# Mutating a nanobody against an ArsR family regulator

The target is an ArsR family transcriptional regulator from Burkholderiaceae, possibly just one domain of it. The site is mostly helical, with a hydrophobic surface bordered by acidic side chains.

Target sequence: MNLALAILKTLEENKSPHLSEFDIEGALKNAFDLSNRSVGYHLNLLADANLVRSMGTDWRLTWDGHEFLKSATPNAFEDT

Starting nanobody: QVQLVETGGGLVQPGGSLRLSCTASGFTIERKLMTWYRQAPGKQRELVAVILEGAGLINYTDSVRGRFTISRDNTKNMVYLQMNSLKPEDTAVYYCNVFRDSSWGQGTQVTVSS

Backbone model:
Amino acid sequence: MNLALAILKTLEENKSPHLSEFDIEGALKNAFDLSNRSVGYHLNLLADANLVRSMGTDWRLTWDGHEFLKSATPNAFEDT
Amino acid sequence: QVQLVETGGGLVQPGGSLRLSCTASGFTIERKLMTWYRQAPGKQRELVAVILEGAGLINYTDSVRGRFTISRDNTKNMVYLQMNSLKPEDTAVYYCNVFRDSSWGQGTQVTVSS
């Protein structure tokens, strides 16, 4: 699983509707070798594609982000 | 005028290869989530591959993983799908699009048959 997909899944699966970059880094540091800008860099590119949105210091999935995750897994393809 | 034009389809034997091209005009593909879909006769259109370059987001449906490769050339404003080890079940019309865009091009026919 690449880092960008892991960020999207972290935002989908959390108990809060939004997470800070620090929270996302904490969730993924054991699975990825994170640099000081790797999560933030990916968040901005995902935002350009309208998959996430900045909410001050926090980030959330957009509706398009949720729909992308439904389509990007084997179960999502079966549901389409 | 915004357009996506798919080319490179054809008739090929099982085990063969094809490279599909998607030429975008009227917008730039850079920083867009670009996709390939396919639709077999009588079936719903299905997502095959996605690319958001820069973010490293490249993914495939399981049935093509390891056989197909999506790529892009931002300077030519093109997206590609390299299809190797083709199987009869890959027979479909292939479409390129921006993720969640409702407009579809004509597509390009891929037929895998002995």

Every structure and binding effect here is computed, and none is measured. Numbering runs sequentially along each chain, not by an antibody scheme. All mutations are in the binder, and each round starts from the running best.

## Round 1: p.Ile58Pro, p.Asn59Ser, p.Arg100Gln

In CDR2, Ile58 has no steady contact and Asn59 only grazes target Ala72. In CDR3, Arg100 forms salt bridges with target Asp64 and Glu67. On predicted binding, the advantage goes to the running best.

The variant has no reliable pose. Glutamine gives up the charge and proline constrains the backbone, but the effects cannot be separated.

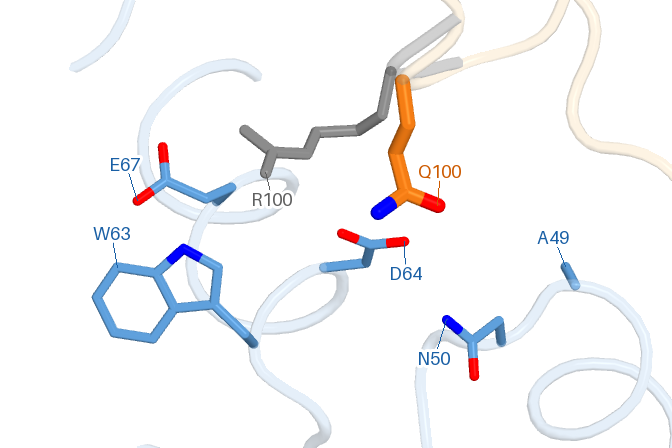
p.Arg100Gln laid onto the earlier pose near target Trp63, Asp64 and Glu67, with the old side chain gray, the new one orange and target residues blue. Only one of the repeated predictions is pictured each time, with dashes for its possible hydrogen bonds; the text counts only contacts that most of the models share.

## Round 2: p.Arg31Ser, p.Leu33His, p.Phe99Gly

In CDR1, Arg31 pairs with target Asp48, and Leu33 lies against target Leu51 and Phe68. CDR3's Phe99 touches those last two plus target Asp64 and Glu67. The predicted consequence for complex formation is a loss.

No dependable pose emerges. Removing a salt bridge and two hydrophobic side chains together probably leaves too little grip.

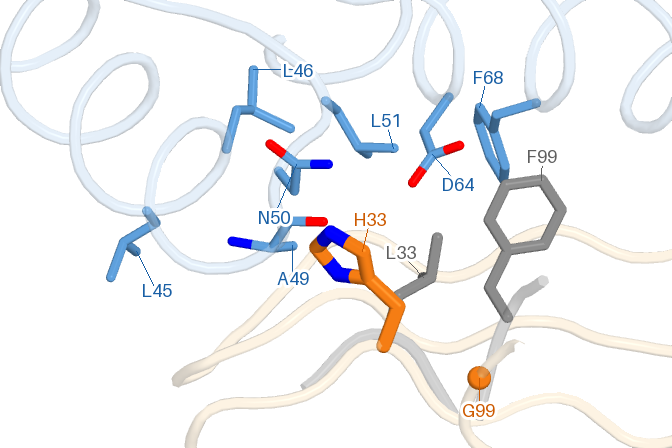
p.Leu33His and p.Phe99Gly laid onto the earlier pose near target Leu51, Asp64 and Phe68.

## Round 3: p.Gly56Tyr, p.Ile58Leu, p.Asn59Phe

Gly56 makes a backbone hydrogen bond to target Asn2, while Ile58 and Asn59 offer little contact. Engineered into the running best, these CDR2 mutations are predicted to tighten binding, and all are kept.

The pose shifts. Tyr56 rests against target Asn2, Ala4, His42 and Leu45, hydrogen bonding to His42 and the Ala4 backbone. Leu58 meets target Ala4, Leu5 and Phe68, and Phe59 covers target Phe68 and Ala72. The backbones of binder Leu57 and Leu58 bond to target Asn2.

Target Phe68 also gains binder Leu47 as a neighbor while losing binder Leu33 and Leu57. CDR2 likely buries more hydrophobic surface now, though the credit belongs to the trio.

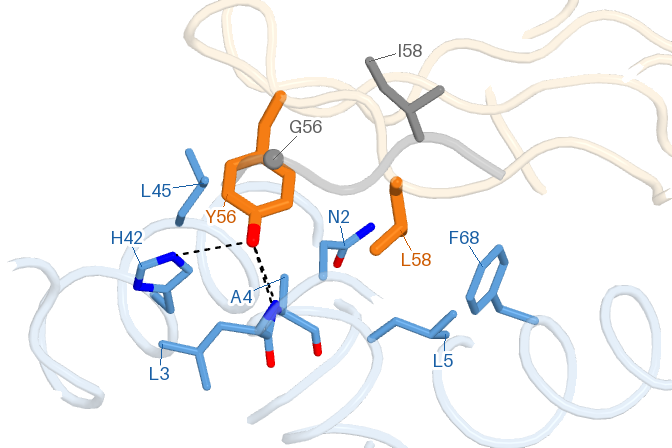
p.Gly56Tyr and p.Ile58Leu with target Asn2, Ala4, Leu5, His42, Leu45 and Phe68.

## Round 4: p.Leu58Trp, p.Phe59Val, p.Arg100Tyr

Leu58 and Phe59 both touch target Phe68, and Arg100 pairs with target Asp64 and Glu67. Benchmarked against the running best, the variant ranks far lower for predicted binding.

Its placement is uncertain. Tryptophan may crowd the leucine's space while valine covers less than phenylalanine, and the salt bridges go too.

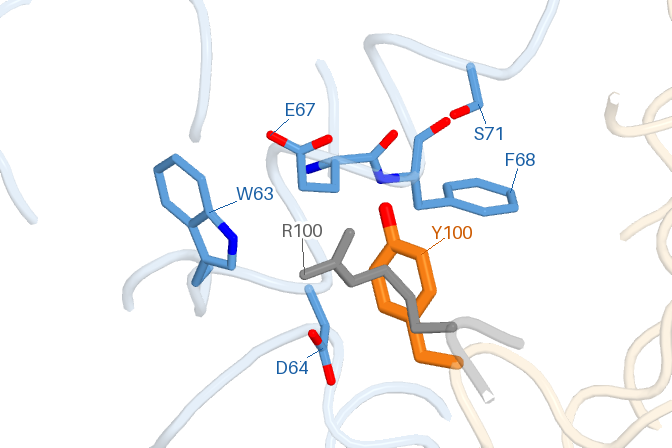
p.Arg100Tyr near target Trp63, Asp64 and Glu67.

## Round 5: p.Leu33Trp, p.Tyr56Thr, p.Phe59Tyr

Leu33 now touches target Ala49 and Leu51, Tyr56 bonds to target Ala4 and His42, and Phe59 covers target Phe68 and Ala72. Following these mutations, the modelled complex is far less stable.

No convincing pose remains. Threonine probably cannot match tyrosine's reach, and added bulk at 33 or a hydroxyl at 59 could also interfere.

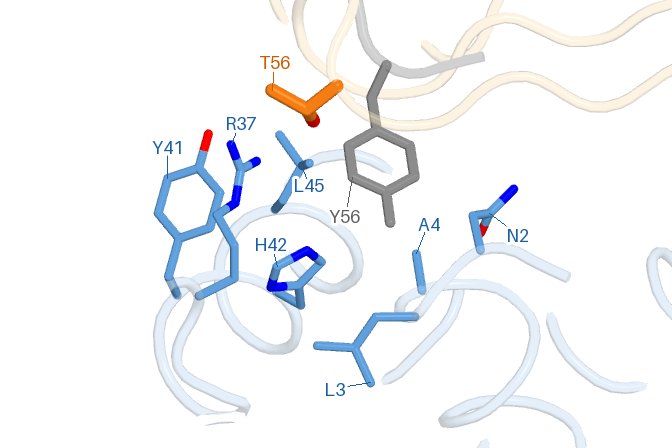
p.Tyr56Thr laid onto the earlier pose near target Asn2, Ala4, His42 and Leu45.

## Round 6: p.Arg31Leu, p.Leu58Lys

Arg31 leans on target Asp48, and Leu58 nestles against target Ala4, Leu5 and Phe68. In predicted binding, the running best has a large advantage.

The variant cannot be placed reliably. Both swaps look mismatched, putting a hydrocarbon beside an acid and a charge among nonpolar residues.

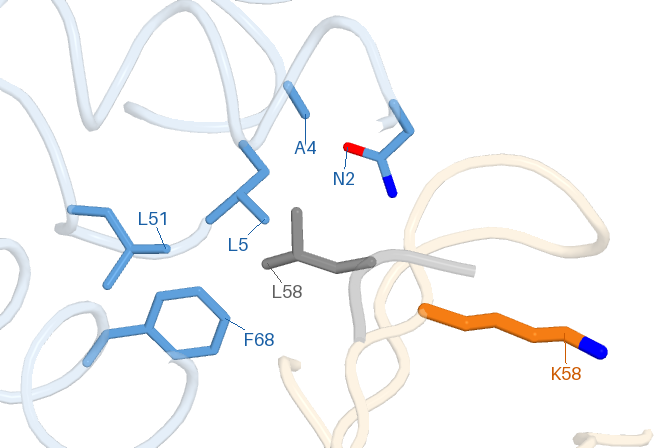
p.Leu58Lys near target Ala4, Leu5 and Phe68.

## Round 7: p.Tyr56Gly, p.Arg100Gly

Tyr56 reaches target Asn2, Ala4, His42 and Leu45, while Arg100 engages target Asp64 and Glu67. The computed effect on complex formation is a large loss.

There is no trustworthy pose. Glycine removes side-chain contacts in two loops at once, so this round alone cannot say which matters more.

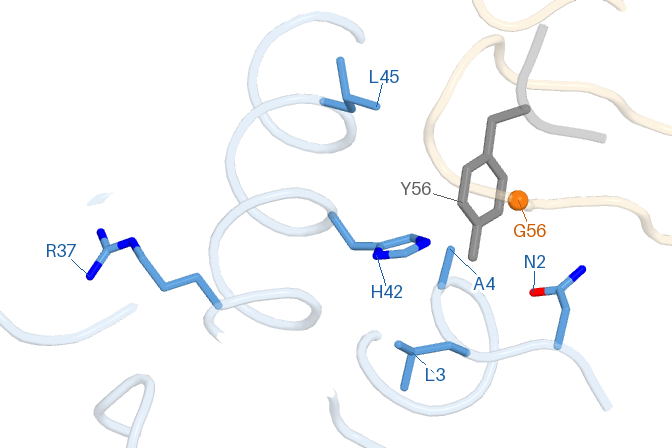
p.Tyr56Gly near target Asn2, Ala4, His42 and Leu45.

## Round 8: p.Glu53Asp, p.Leu57Val

In CDR2, Glu53 brushes target Leu45, and Leu57 bonds through its backbone to target Asn2. Introduced into the running best, the pair tightens predicted binding and is carried forward.

Asp53 and Val57 keep the same contacts, and binder Leu58 additionally reaches target Leu8. Shorter side chains may help the loop settle, but the contacts explain little.

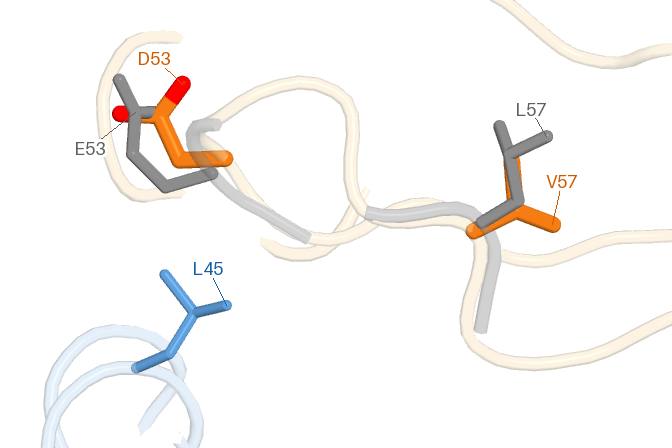
p.Leu57Val and p.Glu53Asp with target Leu45.

## Round 9: p.Leu58Ile, p.Phe59Asn, p.Phe99Tyr

Leu58, Phe59 and Phe99 all touch target Phe68, and the first two revert here to their starting residues. Against the running best, the variant ranks far lower for predicted binding.

No firm pose is found. Ile58 and Asn59 made little contact originally, so lost hydrophobic packing is plausible, although the hydroxyl at 99 may contribute.

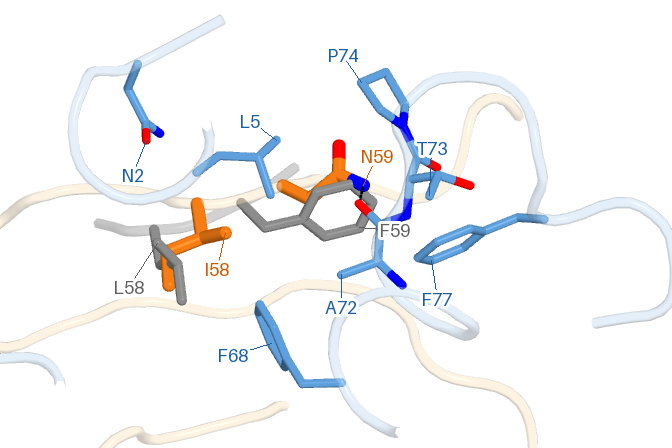
p.Leu58Ile and p.Phe59Asn near target Leu5, Phe68 and Ala72.

## Round 10: p.Val50Lys, p.Tyr56Ser

CDR2's Val50 sits against target Phe68, and Tyr56 spans target Ala4, His42 and Leu45. With both mutated, the complex is predicted to be much less stable.

The pose is unresolved. Lysine likely brings charge into a hydrophobic contact, while serine offers a hydroxyl without the ring that positions it.

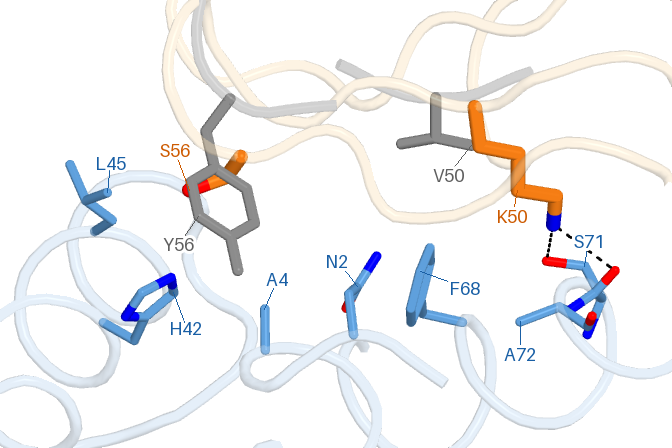
p.Tyr56Ser and p.Val50Lys near target Ala4, His42, Leu45 and Phe68.

## Round 11: p.Tyr56Phe, p.Leu58Pro

Tyr56 hydrogen bonds to target Ala4 and His42. Leu58 touches target Ala4, Leu5, Leu8 and Phe68, and its backbone bonds to target Asn2. Predicted binding strongly favors the running best.

The variant finds no clear pose. Phenylalanine lacks the hydroxyl and proline lacks a backbone NH, so both hydrogen-bond anchors may suffer.

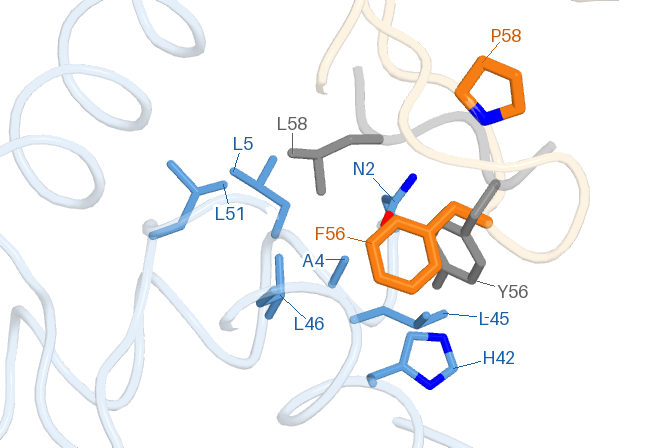
p.Tyr56Phe and p.Leu58Pro near target Asn2, Ala4, Leu5 and His42.

## Round 12: p.Val50Ala

Val50 contacts only Phe68 on the target. The predicted consequence for complex formation is a gain, and the variant becomes the running best.

Ala50 still touches target Phe68. Binder Leu33 trades target Ala49 for Phe68, and binder Arg31 gains a backbone-to-backbone hydrogen bond with target Ala49. The smaller side chain probably lets CDR1 seat more closely.

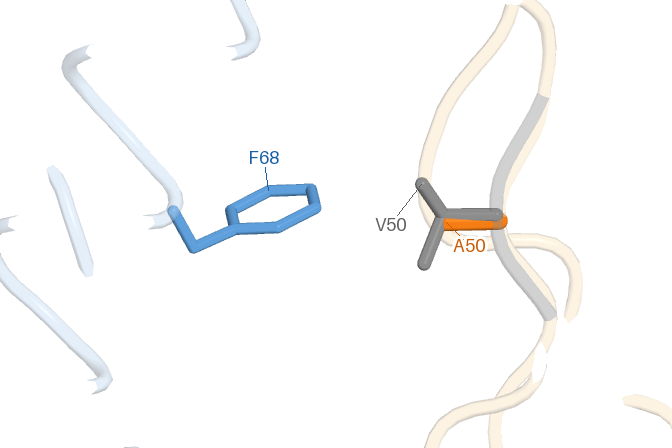
p.Val50Ala beside target Phe68.

## Round 13: p.Ala50Thr, p.Asp53Ser

Ala50 touches target Phe68, while Asp53 skims target Leu45. Built into the running best, these mutations are expected to loosen binding.

Thr50 keeps the Phe68 contact, and Ser53 hydrogen bonds to target Asp48. However, binder Arg31 loses target Asp48 and Ala49, and binder Leu33 returns from target Phe68 to Ala49. Threonine is shaped like valine, so it may undo the previous round's fit, though it is not tested alone.

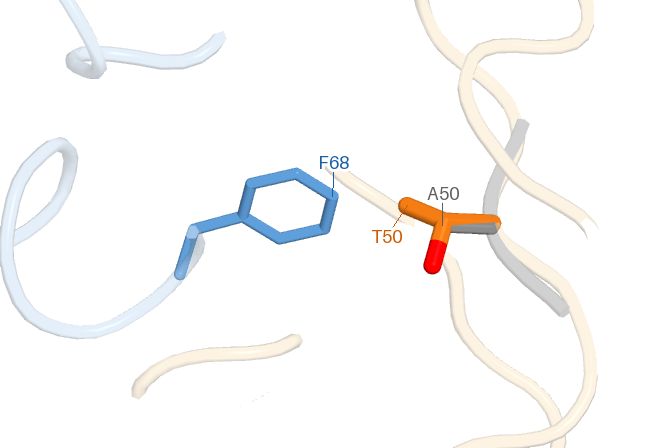
p.Ala50Thr beside target Phe68.

## Round 14: p.Arg100Gly

Arg100 packs against and forms salt bridges with target Asp64 and Glu67. The variant ranks about equally for predicted binding, so the running best stands.

Gly100 merely brushes target Asp64. The salt bridges seem to add little net benefit here, perhaps because water competes for the charges. That points toward Tyr56 as round 7's main loss, albeit in an earlier background.

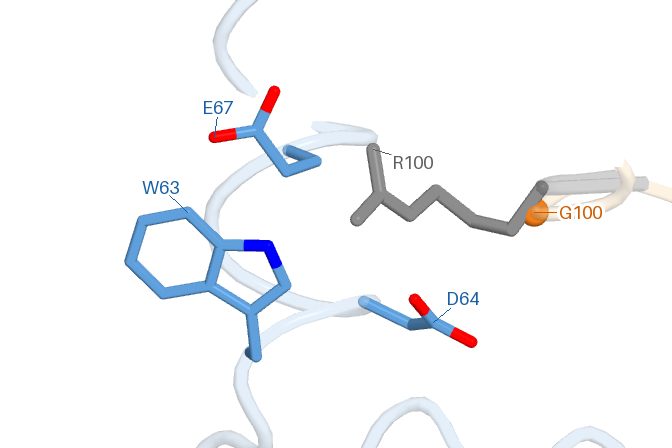
p.Arg100Gly near target Trp63, Asp64 and Glu67.

## Round 15: p.Phe99Leu

Phe99 contacts target Leu51, Asp64, Glu67 and Phe68. Following p.Phe99Leu, the modelled complex is about equally stable, and the mutation is not kept.

Leu99 touches only target Asp64, and binder Arg100 loses its salt bridge to target Glu67. The contacts do not explain the tie, but CDR2 may be doing most of the holding.

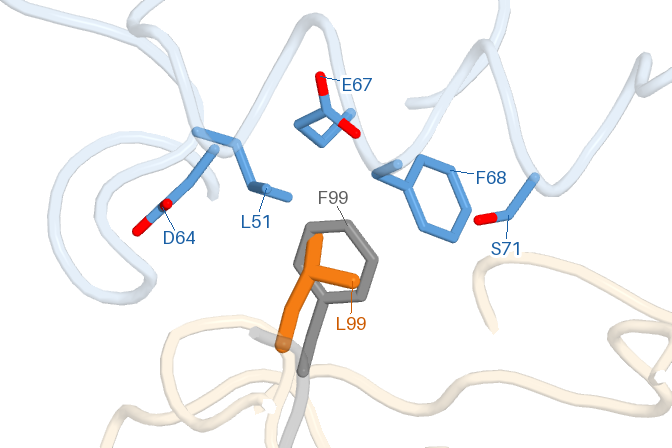
p.Phe99Leu near target Leu51, Asp64, Glu67 and Phe68.

## Round 16: p.Tyr56Phe, p.Arg100Ala

Tyr56 lies against target Asn2, Ala4, His42 and Leu45, now hydrogen bonding to the target backbone at Leu3 and Ala4. Arg100 pairs with target Asp64 and Glu67. The predicted binding advantage goes to the running best.

Phe56 touches target Tyr41 and Leu45 without those hydrogen bonds, and Ala100 hardly reaches target Asp64. Since glycine at 100 is tolerated, the missing hydroxyl is the likelier cause.

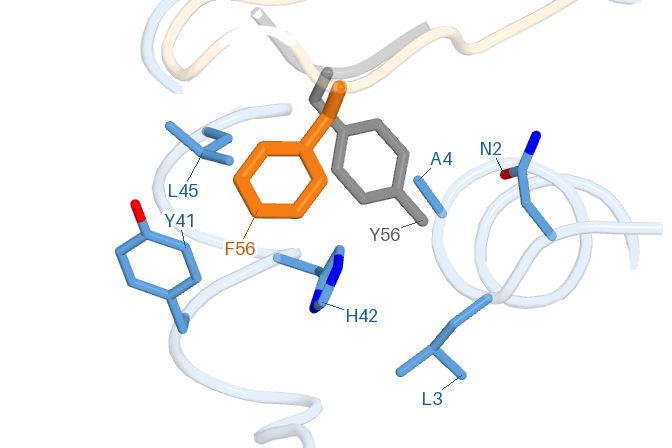
p.Tyr56Phe with target Leu3, Ala4, Tyr41 and Leu45.

## The final design

The best design comes from round 12 and carries p.Val50Ala, p.Glu53Asp, p.Gly56Tyr, p.Leu57Val, p.Ile58Leu and p.Asn59Phe. Its predicted binding is far better than the starting nanobody's, and its interface is modelled with confidence.

Final sequence: QVQLVETGGGLVQPGGSLRLSCTASGFTIERKLMTWYRQAPGKQRELVAAILDGAYVLFYTDSVRGRFTISRDNTKNMVYLQMNSLKPEDTAVYYCNVFRDSSWGQGTQVTVSS

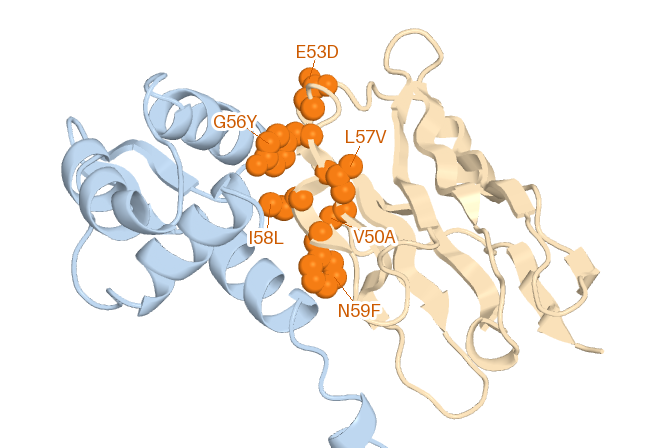
The whole final complex, with the target pale blue, the binder pale orange and side chains that differ from the start as orange spheres.

## What this target wants from a binder

The predictions favor an interface carried by CDR2. Binder position 56 suits tyrosine, with its ring against target His42 and Leu45 and its hydroxyl bonding to the target's N-terminal backbone. The backbone at binder 57 and 58 should stay available to target Asn2.

Target Phe68 is the hydrophobic hub. Around it, the models favor leucine at binder 58, phenylalanine at 59 and a small alanine at 50, which seems to leave room for binder Leu33 and Arg31 to seat. CDR3 looks more forgiving, since leucine at 99 and glycine at 100 each leave predicted binding about level.

The predictions argue against losing the ring or hydroxyl at binder 56, placing lysine at 50 or 58, putting proline or tryptophan at 58, and shrinking 59. Those warnings all come from combined mutations, so the blame on any single one remains an inference.